How does a binder grip a surface that is both acidic and greasy? This site on a YolD-like family protein from Rummeliibacillus centres on a helical stretch where glutamates alternate with methionine, alanine and leucine, with further nonpolar residues alongside. A nanobody has to cover the nonpolar side chains while leaving the charges with water or a suitable partner. All structures and outcomes here are computed predictions, with no experimental check.

Target sequence: MPLGFPKPKRVKKSAKHPDRDEFDLEELAMTLNEAMNTNKTYSFAIFIQDEPIVGKVTKMDPNTKLITIQRYGEIFKAHFLDILKVNSYEG

Starting nanobody: QVQLQESGGGLVQAGGSLRLSCAASGSTLSRYVMGWYRQAPGKQRELLASILNERRIYYADSVKDRFTISRDNAKNTVYLQINSLKPEDTAVYYCNSFRLTPDLDIYDYWGQGTQVTVSS

The predicted pose of the binder on its target:
């Protein structure tokens, strides 16, 4: 609706970061904290990815907001807002 | 900004118990993941327990039968009951609060720690 000036703050959106409510982020924080501090393998549903990413959390970077997931030497990095669901992995 | 202050540590004989407290100021803890960690000299810091709410609690296998985490949101305080203490439980015990926000922030706050020493 605001026509005119080129910097309306109301149009801010990000295709990389799905809307997350506070309850979802609380549960994600609990699960990521557990994942980072245990040596367990988890399955991660990632925004836009067709297949879940399976691995161990090896790093959470507060500056970049990237979560590092590693399995058998393969490394995957995702912004925490793109992590849609985390489940324990039983193989 | 959140500040965390641990208390309740001290010297205790093996087999004894302590109740550790972590009082928060600067923000309410109700939306934070709260955790208790410990670090003995020369060892890496280890996660003992974490709590989001009554139905979402984690315990490390090494302590799950002896330690109980709880929170009292009205007092803005988190507790760790540590029972059946052994000399190997001797460490500095730390409280942590952790939160992710929709504004792309990661909040990760630590207390200064409280010493627990278990004599044989």
């Amino acid at each position: 609706m605001p026509l005119g000036f080129p910097k309306p703050k109301r149009v801010k959106k990000s295709a990389k970061h799905p809307d997350r409510d506070e309850f979802d982020l609380e549960e994600l924080a609990m699960t990521l904290n557990e994942a980072m501090n245990t040596n367990k393998t988890y399955s991660f549903a990632i925004f836009i990815q067709d297949e879940p990413i399976v691995g161990k959390v090896t790093k959470m970077d507060p500056n970049t907001k990237l979560i590092t997931i590693q399995r058998y030497g393969e490394i995957f990095k995702a912004h925490f807002l793109d992590i849609l669901k985390v489940n324990s992995y039983e193989g | 900004q959140v500040q965390l202050q641990e208390s309740g540590g001290g010297l205790v004989q093996a087999g004894g118990s302590l109740r550790l407290s972590c009082a928060a100021s600067g923000s309410t803890l109700s939306r934070y993941v709260m955790g208790w960690y410990r670090q003995a000299p020369g060892k890496q810091r280890e996660l003992l327990a974490s709590i989001l709410n009554e139905r979402r609690i984690y315990y490390a296998d090494s302590v799950k039968d002896r330690f109980t985490i709880s929170r009292d949101n009205a007092k803005n305080t988190v507790y760790l009951q540590i029972n059946s203490l052994k000399p190997e439980d001797t460490a500095v015990y730390y409280c942590n609060s952790f939160r992710l926000t929709p504004d792309l922030d990661i909040y990760d706050y630590w207390g200064q720690g409280t010493q627990v020493t278990v004599s044989s």

Numbering runs sequentially along each chain and follows no antibody scheme. Every replacement is in the binder, and each variant is made from and compared with the baseline, the best design so far.

Binder Arg31, in CDR1, rests against target Glu22 and Glu26 and forms a salt bridge with the latter. If I introduce R31E, does binding go down?

Prediction: Yes, it drops sharply, and no reliable complex emerges. Reversing the charge puts a carboxylate beside the target's own, probably turning attraction into repulsion.

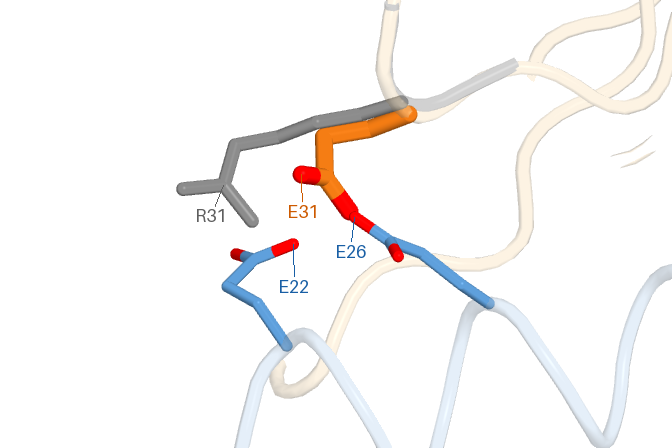
R31E is laid onto the baseline pose near target Glu22 and Glu26, with the old side chain gray, the new one orange and target residues blue. Only one of the repeated predictions is pictured each time, with dashes for its possible hydrogen bonds; a bond that most other predictions lack is treated as absent in the text.

Binder Val33, also in CDR1, sits against target Ala29 and Met30. What does V33F mean for binding?

Prediction: Reduced binding. The phenylalanine keeps Met30 but leaves Ala29, and the pose shifts. Binder Arg31 loses its salt bridge to target Glu26, which binder Arg56 picks up, and binder Leu47 moves from target Asn37 to Glu34. The ring seems too large to fit without displacing the nanobody.

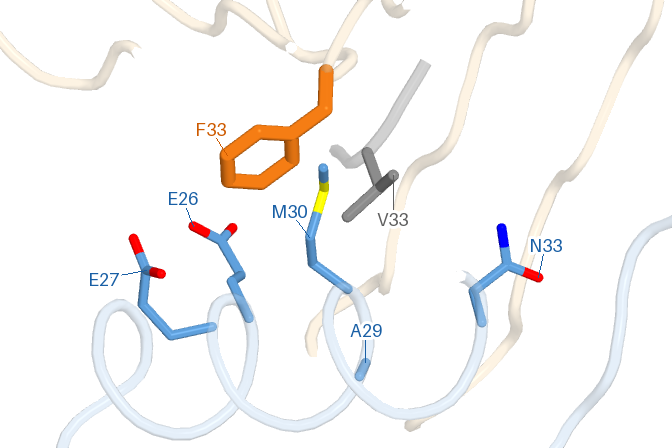
V33F is shown with target Glu26, Glu27, Ala29, Met30 and Asn33.

Binder Phe98, in CDR3, lies against target Ala29, Asn33 and Met60. How should F98Y rank against the baseline?

Prediction: Far below it, with no dependable pose. Tyrosine adds only a hydroxyl, but a polar group can be costly to bury in largely nonpolar surroundings, which may be the trouble here.

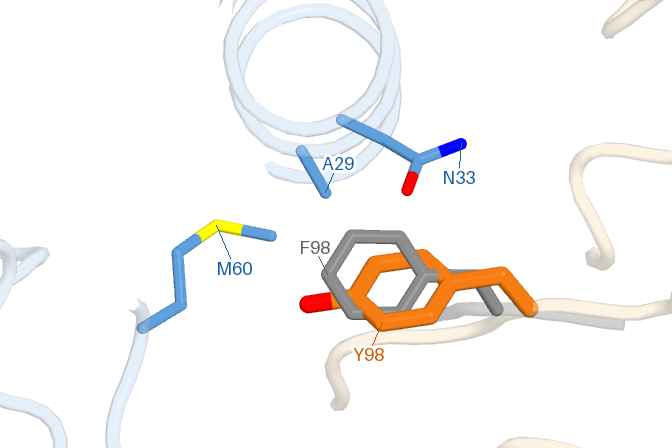
F98Y is shown with target Ala29, Asn33 and Met60.

V33E puts an acid in place of the binder valine that touches target Ala29 and Met30. Does this variant lose affinity?

Prediction: Yes, a great deal, and its position on the target becomes uncertain. A carboxylate would probably have to shed water against a nonpolar patch, on a helix that is already negatively charged.

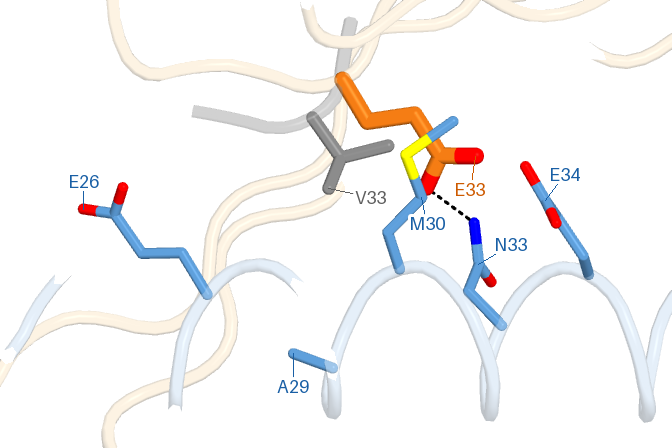
V33E is shown with target Glu26, Ala29, Met30, Asn33 and Glu34.

Binder Leu52, in CDR2, leans on target Glu26 and Met30. Should I worry that L52Y might wreck binding?

Prediction: Yes, binding is expected to worsen greatly, and no trustworthy arrangement is found. A broad, rigid ring may not fit where the leucine nestles against the helix.

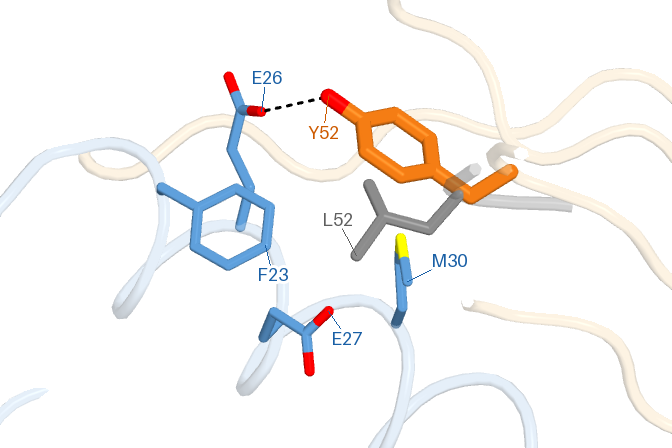
L52Y is shown with target Phe23, Glu26, Glu27 and Met30.

V33L lengthens the binder side chain facing target Ala29 and Met30 while keeping it aliphatic. Does binding go down?

Prediction: Yes, steeply, with no convincing pose. Since leucine is nonpolar too, size or shape is the likely problem, as with phenylalanine. Why the smaller of the two fares worse is unclear.

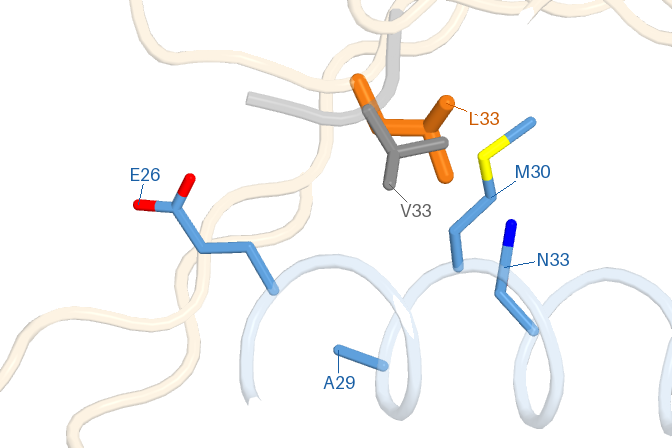
V33L is shown with target Glu26, Ala29, Met30 and Asn33.

L52S makes the binder residue on target Glu26 and Met30 small and polar. What is the consequence for binding?

Prediction: Greatly reduced binding, without a reliable pose. Serine probably leaves the methionine poorly covered. Taken with the tyrosine result, this suggests that the position needs a medium-sized nonpolar side chain.

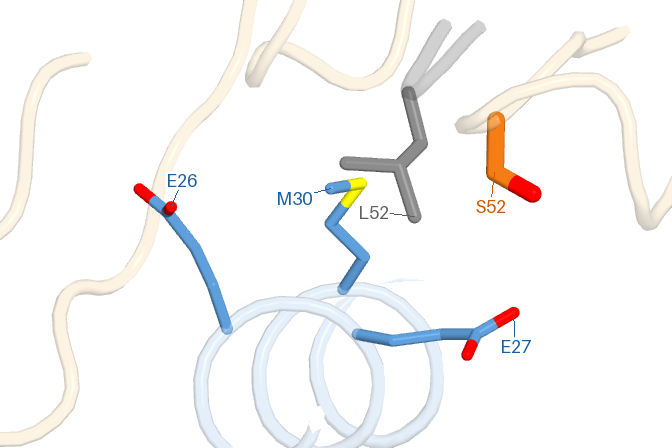
L52S is shown with target Glu26, Glu27 and Met30.

Binder Asp105, in CDR3, only grazes target Lys65 and Phe80. Where does D105G rank in binding the target?

Prediction: Above the baseline, so it is carried forward. The glycine merely brushes Phe80, and no new contact explains the gain. It may let the loop bend more comfortably, or help by removing a negative charge near an acidic target.

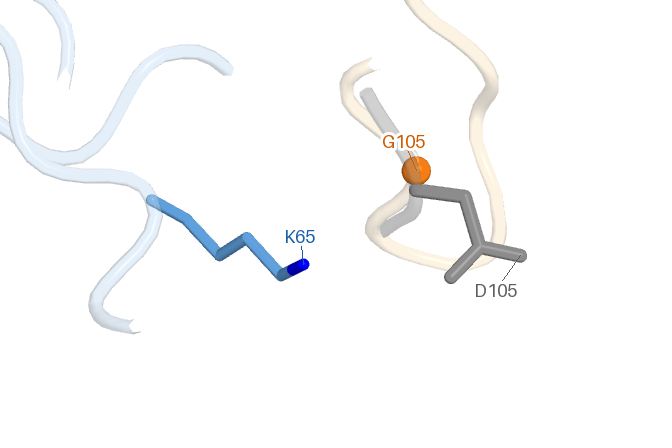
D105G is shown with target Lys65.

In the baseline that now carries D105G, binder Val33 still meets target Ala29 and Met30. Does V33E lose affinity in this setting?

Prediction: Yes, the loss is again large, and no credible complex forms. The change in CDR3 apparently does nothing to ease the cost of a charge on this nonpolar patch.

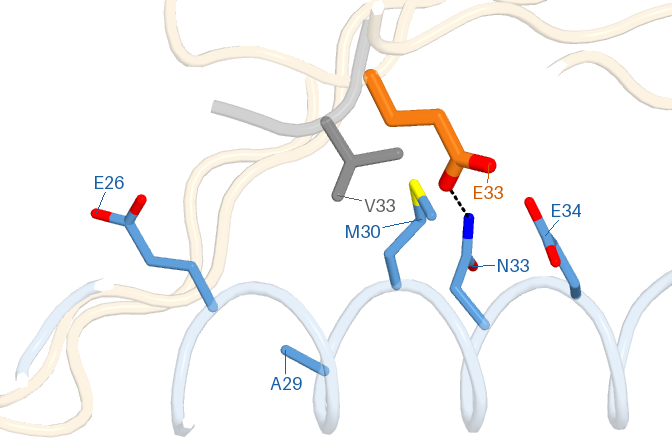
V33E, in the design carrying D105G, is shown with target Glu26, Ala29, Met30, Asn33 and Glu34.

Binder Leu100, in CDR3, fits against target Leu28, Ala29 and Phe80. Is L100I a cause for concern?

Prediction: Yes, binding worsens. Isoleucine touches the same residues, and binder Ile106 even gains contact with target Met60, so the contacts alone do not explain the decline. Branching next to the backbone may give a poorer fit than leucine's branching farther out.

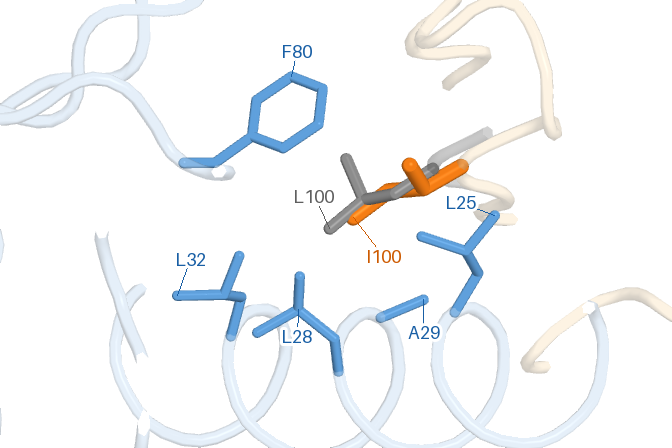
L100I is shown with target Leu25, Leu28, Ala29, Leu32 and Phe80.

If L100E swaps that same binder leucine, on target Leu28, Ala29 and Phe80, for an acid, does binding go down?

Prediction: Yes, it falls a long way, and the binder has no dependable placement. These hydrocarbon neighbours offer a carboxylate nothing to pair with, so burying it is probably expensive.

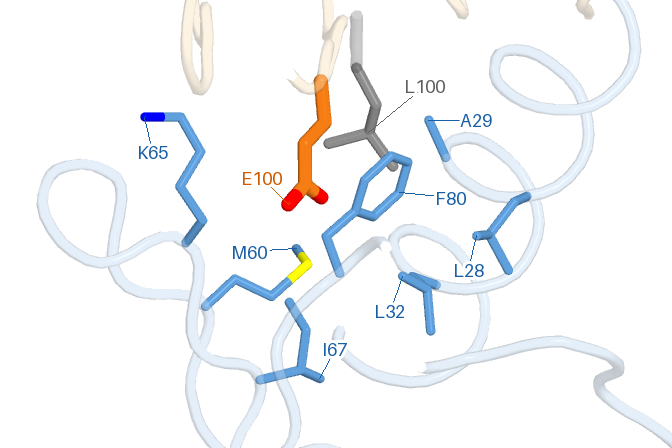
L100E is shown with target Leu28, Ala29, Leu32, Met60, Lys65, Ile67 and Phe80.

Binder Thr101, in CDR3, makes only glancing contact with target Leu25, Phe80 and Leu81. What does T101S do to binding?

Prediction: It enhances binding, and joins D105G in the baseline. Serine just skims Phe80, and binder Arg99 loses its salt bridge to target Glu22. The contacts do not account for the improvement, though dropping a methyl group might let the loop settle more easily.

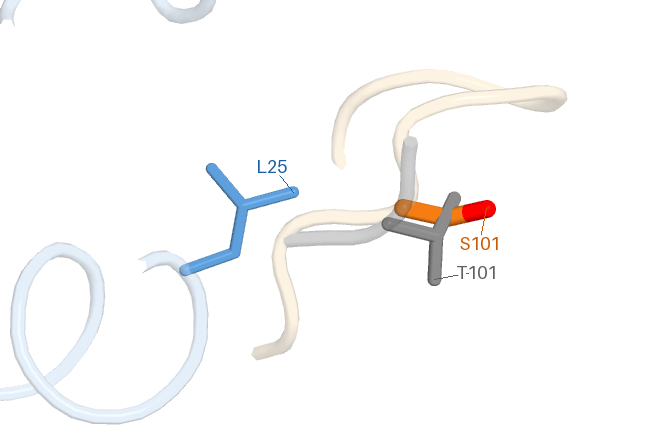
T101S is shown with target Leu25.

Binder Tyr107, late in CDR3, has no lasting contact with the target. How should Y107E rank against the baseline?

Prediction: Above it, and the replacement is kept alongside D105G and T101S. The glutamate has no steady partner on the target either, so any benefit is presumably indirect, perhaps through the shape of the loop.

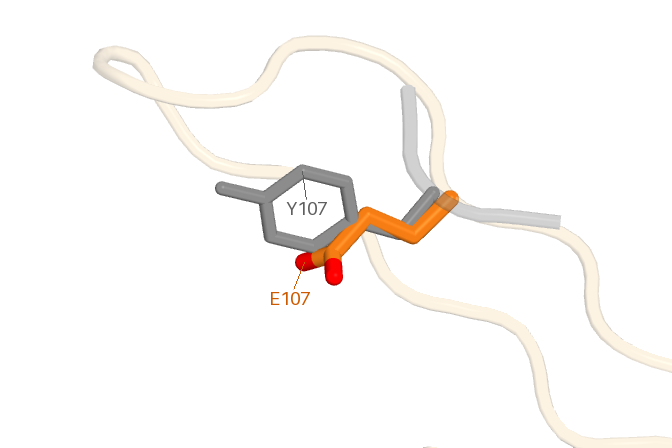
Y107E is shown with no target residue close enough to be drawn.

L100V shortens the binder leucine that meets target Leu28, Ala29 and Phe80. Does the variant lose affinity?

Prediction: Yes, by a wide margin. Valine keeps Ala29 and Phe80 but touches Leu25 in place of Leu28, and binder Arg56 loses its hydrogen bond to target Thr31. Valine shares isoleucine's early branch and has less reach, which may explain the heavier penalty.

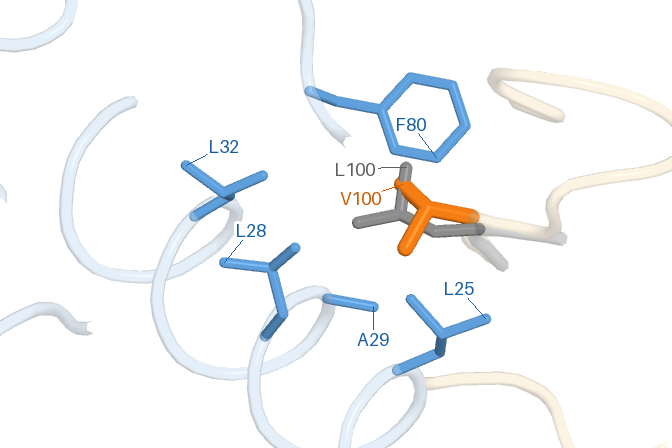
L100V is shown with target Leu25, Leu28, Ala29, Leu32 and Phe80.

With D105G, T101S and Y107E in place, binder Phe98 still rests on target Ala29, Asn33 and Met60. Should I worry about F98Y here?

Prediction: Yes, binding weakens, though less severely than in the starting design. This time a pose holds and the tyrosine keeps the same neighbours, but binder Tyr37 loses its hydrogen bond and packing with target Asn37. Making room for the hydroxyl may disturb the nearby framework contact.

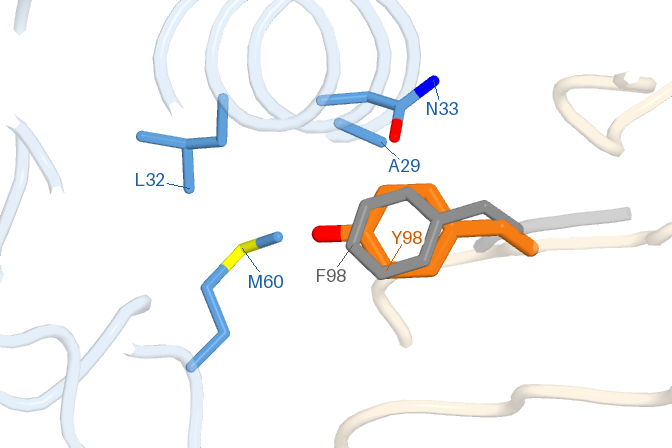
F98Y, in the updated baseline, is shown with target Ala29, Leu32, Asn33 and Met60.

Binder Tyr58, in CDR2, lies against target Glu34 and Thr38. If I introduce Y58S, does binding go down?

Prediction: No, it holds about steady, and the baseline keeps its tyrosine. Serine gives up Thr38 but stays against Glu34 and forms a hydrogen bond with it. At this polar edge, the new bond may offset the lost ring.

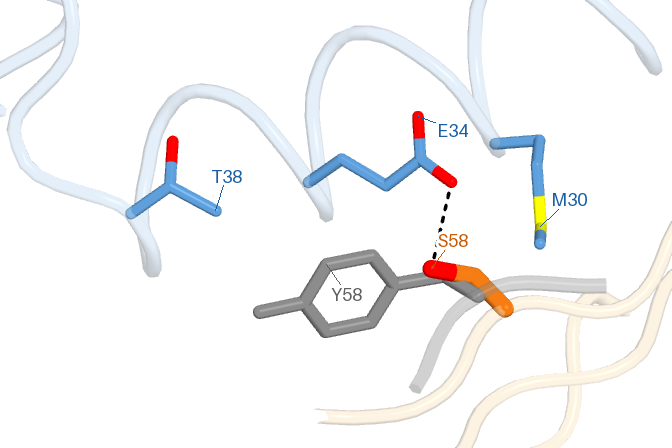
Y58S is shown with target Met30, Glu34 and Thr38.

Which design comes out best overall? It carries T101S/D105G/Y107E, all in CDR3, and is predicted to bind far better than the starting nanobody, with a confidently modelled interface.

Final nanobody: QVQLQESGGGLVQAGGSLRLSCAASGSTLSRYVMGWYRQAPGKQRELLASILNERRIYYADSVKDRFTISRDNAKNTVYLQINSLKPEDTAVYYCNSFRLSPDLGIEDYWGQGTQVTVSS

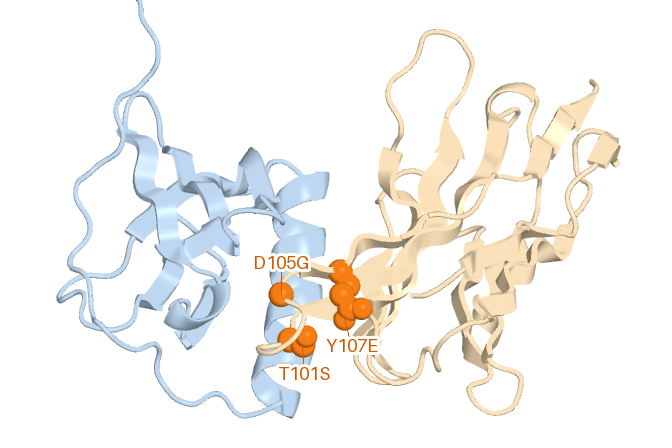
The whole final complex is shown with the target pale blue, the binder pale orange and the side chains that differ from the start as orange spheres.

What does this target want from a binder? The predictions favor a closely fitted nonpolar core. That means binder Val33, small and branched, on target Ala29 and Met30, and binder Leu52, of medium size, on target Glu26 and Met30. In CDR3, they favor binder Phe98, a ring without a hydroxyl, on target Ala29, Asn33 and Met60, and binder Leu100, with its reach and late branch, on target Leu28, Ala29 and Phe80. Binder Pro102 and Ile106 extend the modelled contact to target Leu25 and the patch around Met60 and Phe80, although neither is varied here.

Around that core, the predictions favor positive charge facing the helix's acids. Binder Arg31 pairs with target Glu22 and Glu26, and binder Arg56 with target Glu27 and Glu34, though only Arg31 is tested. Binder Tyr37, also untested, adds hydrogen bonds to target Asn33 and Asn37, while binder position 58 accepts tyrosine or serine.

The changes to avoid on the binder are acids at 31, 33 or 100, extra bulk at 33, a large ring or small polar residue at 52, a hydroxyl at 98, and early branching at 100. The predicted gains lie at CDR3 positions with little or no target contact, where serine at 101, glycine at 105 and glutamate at 107 are favored.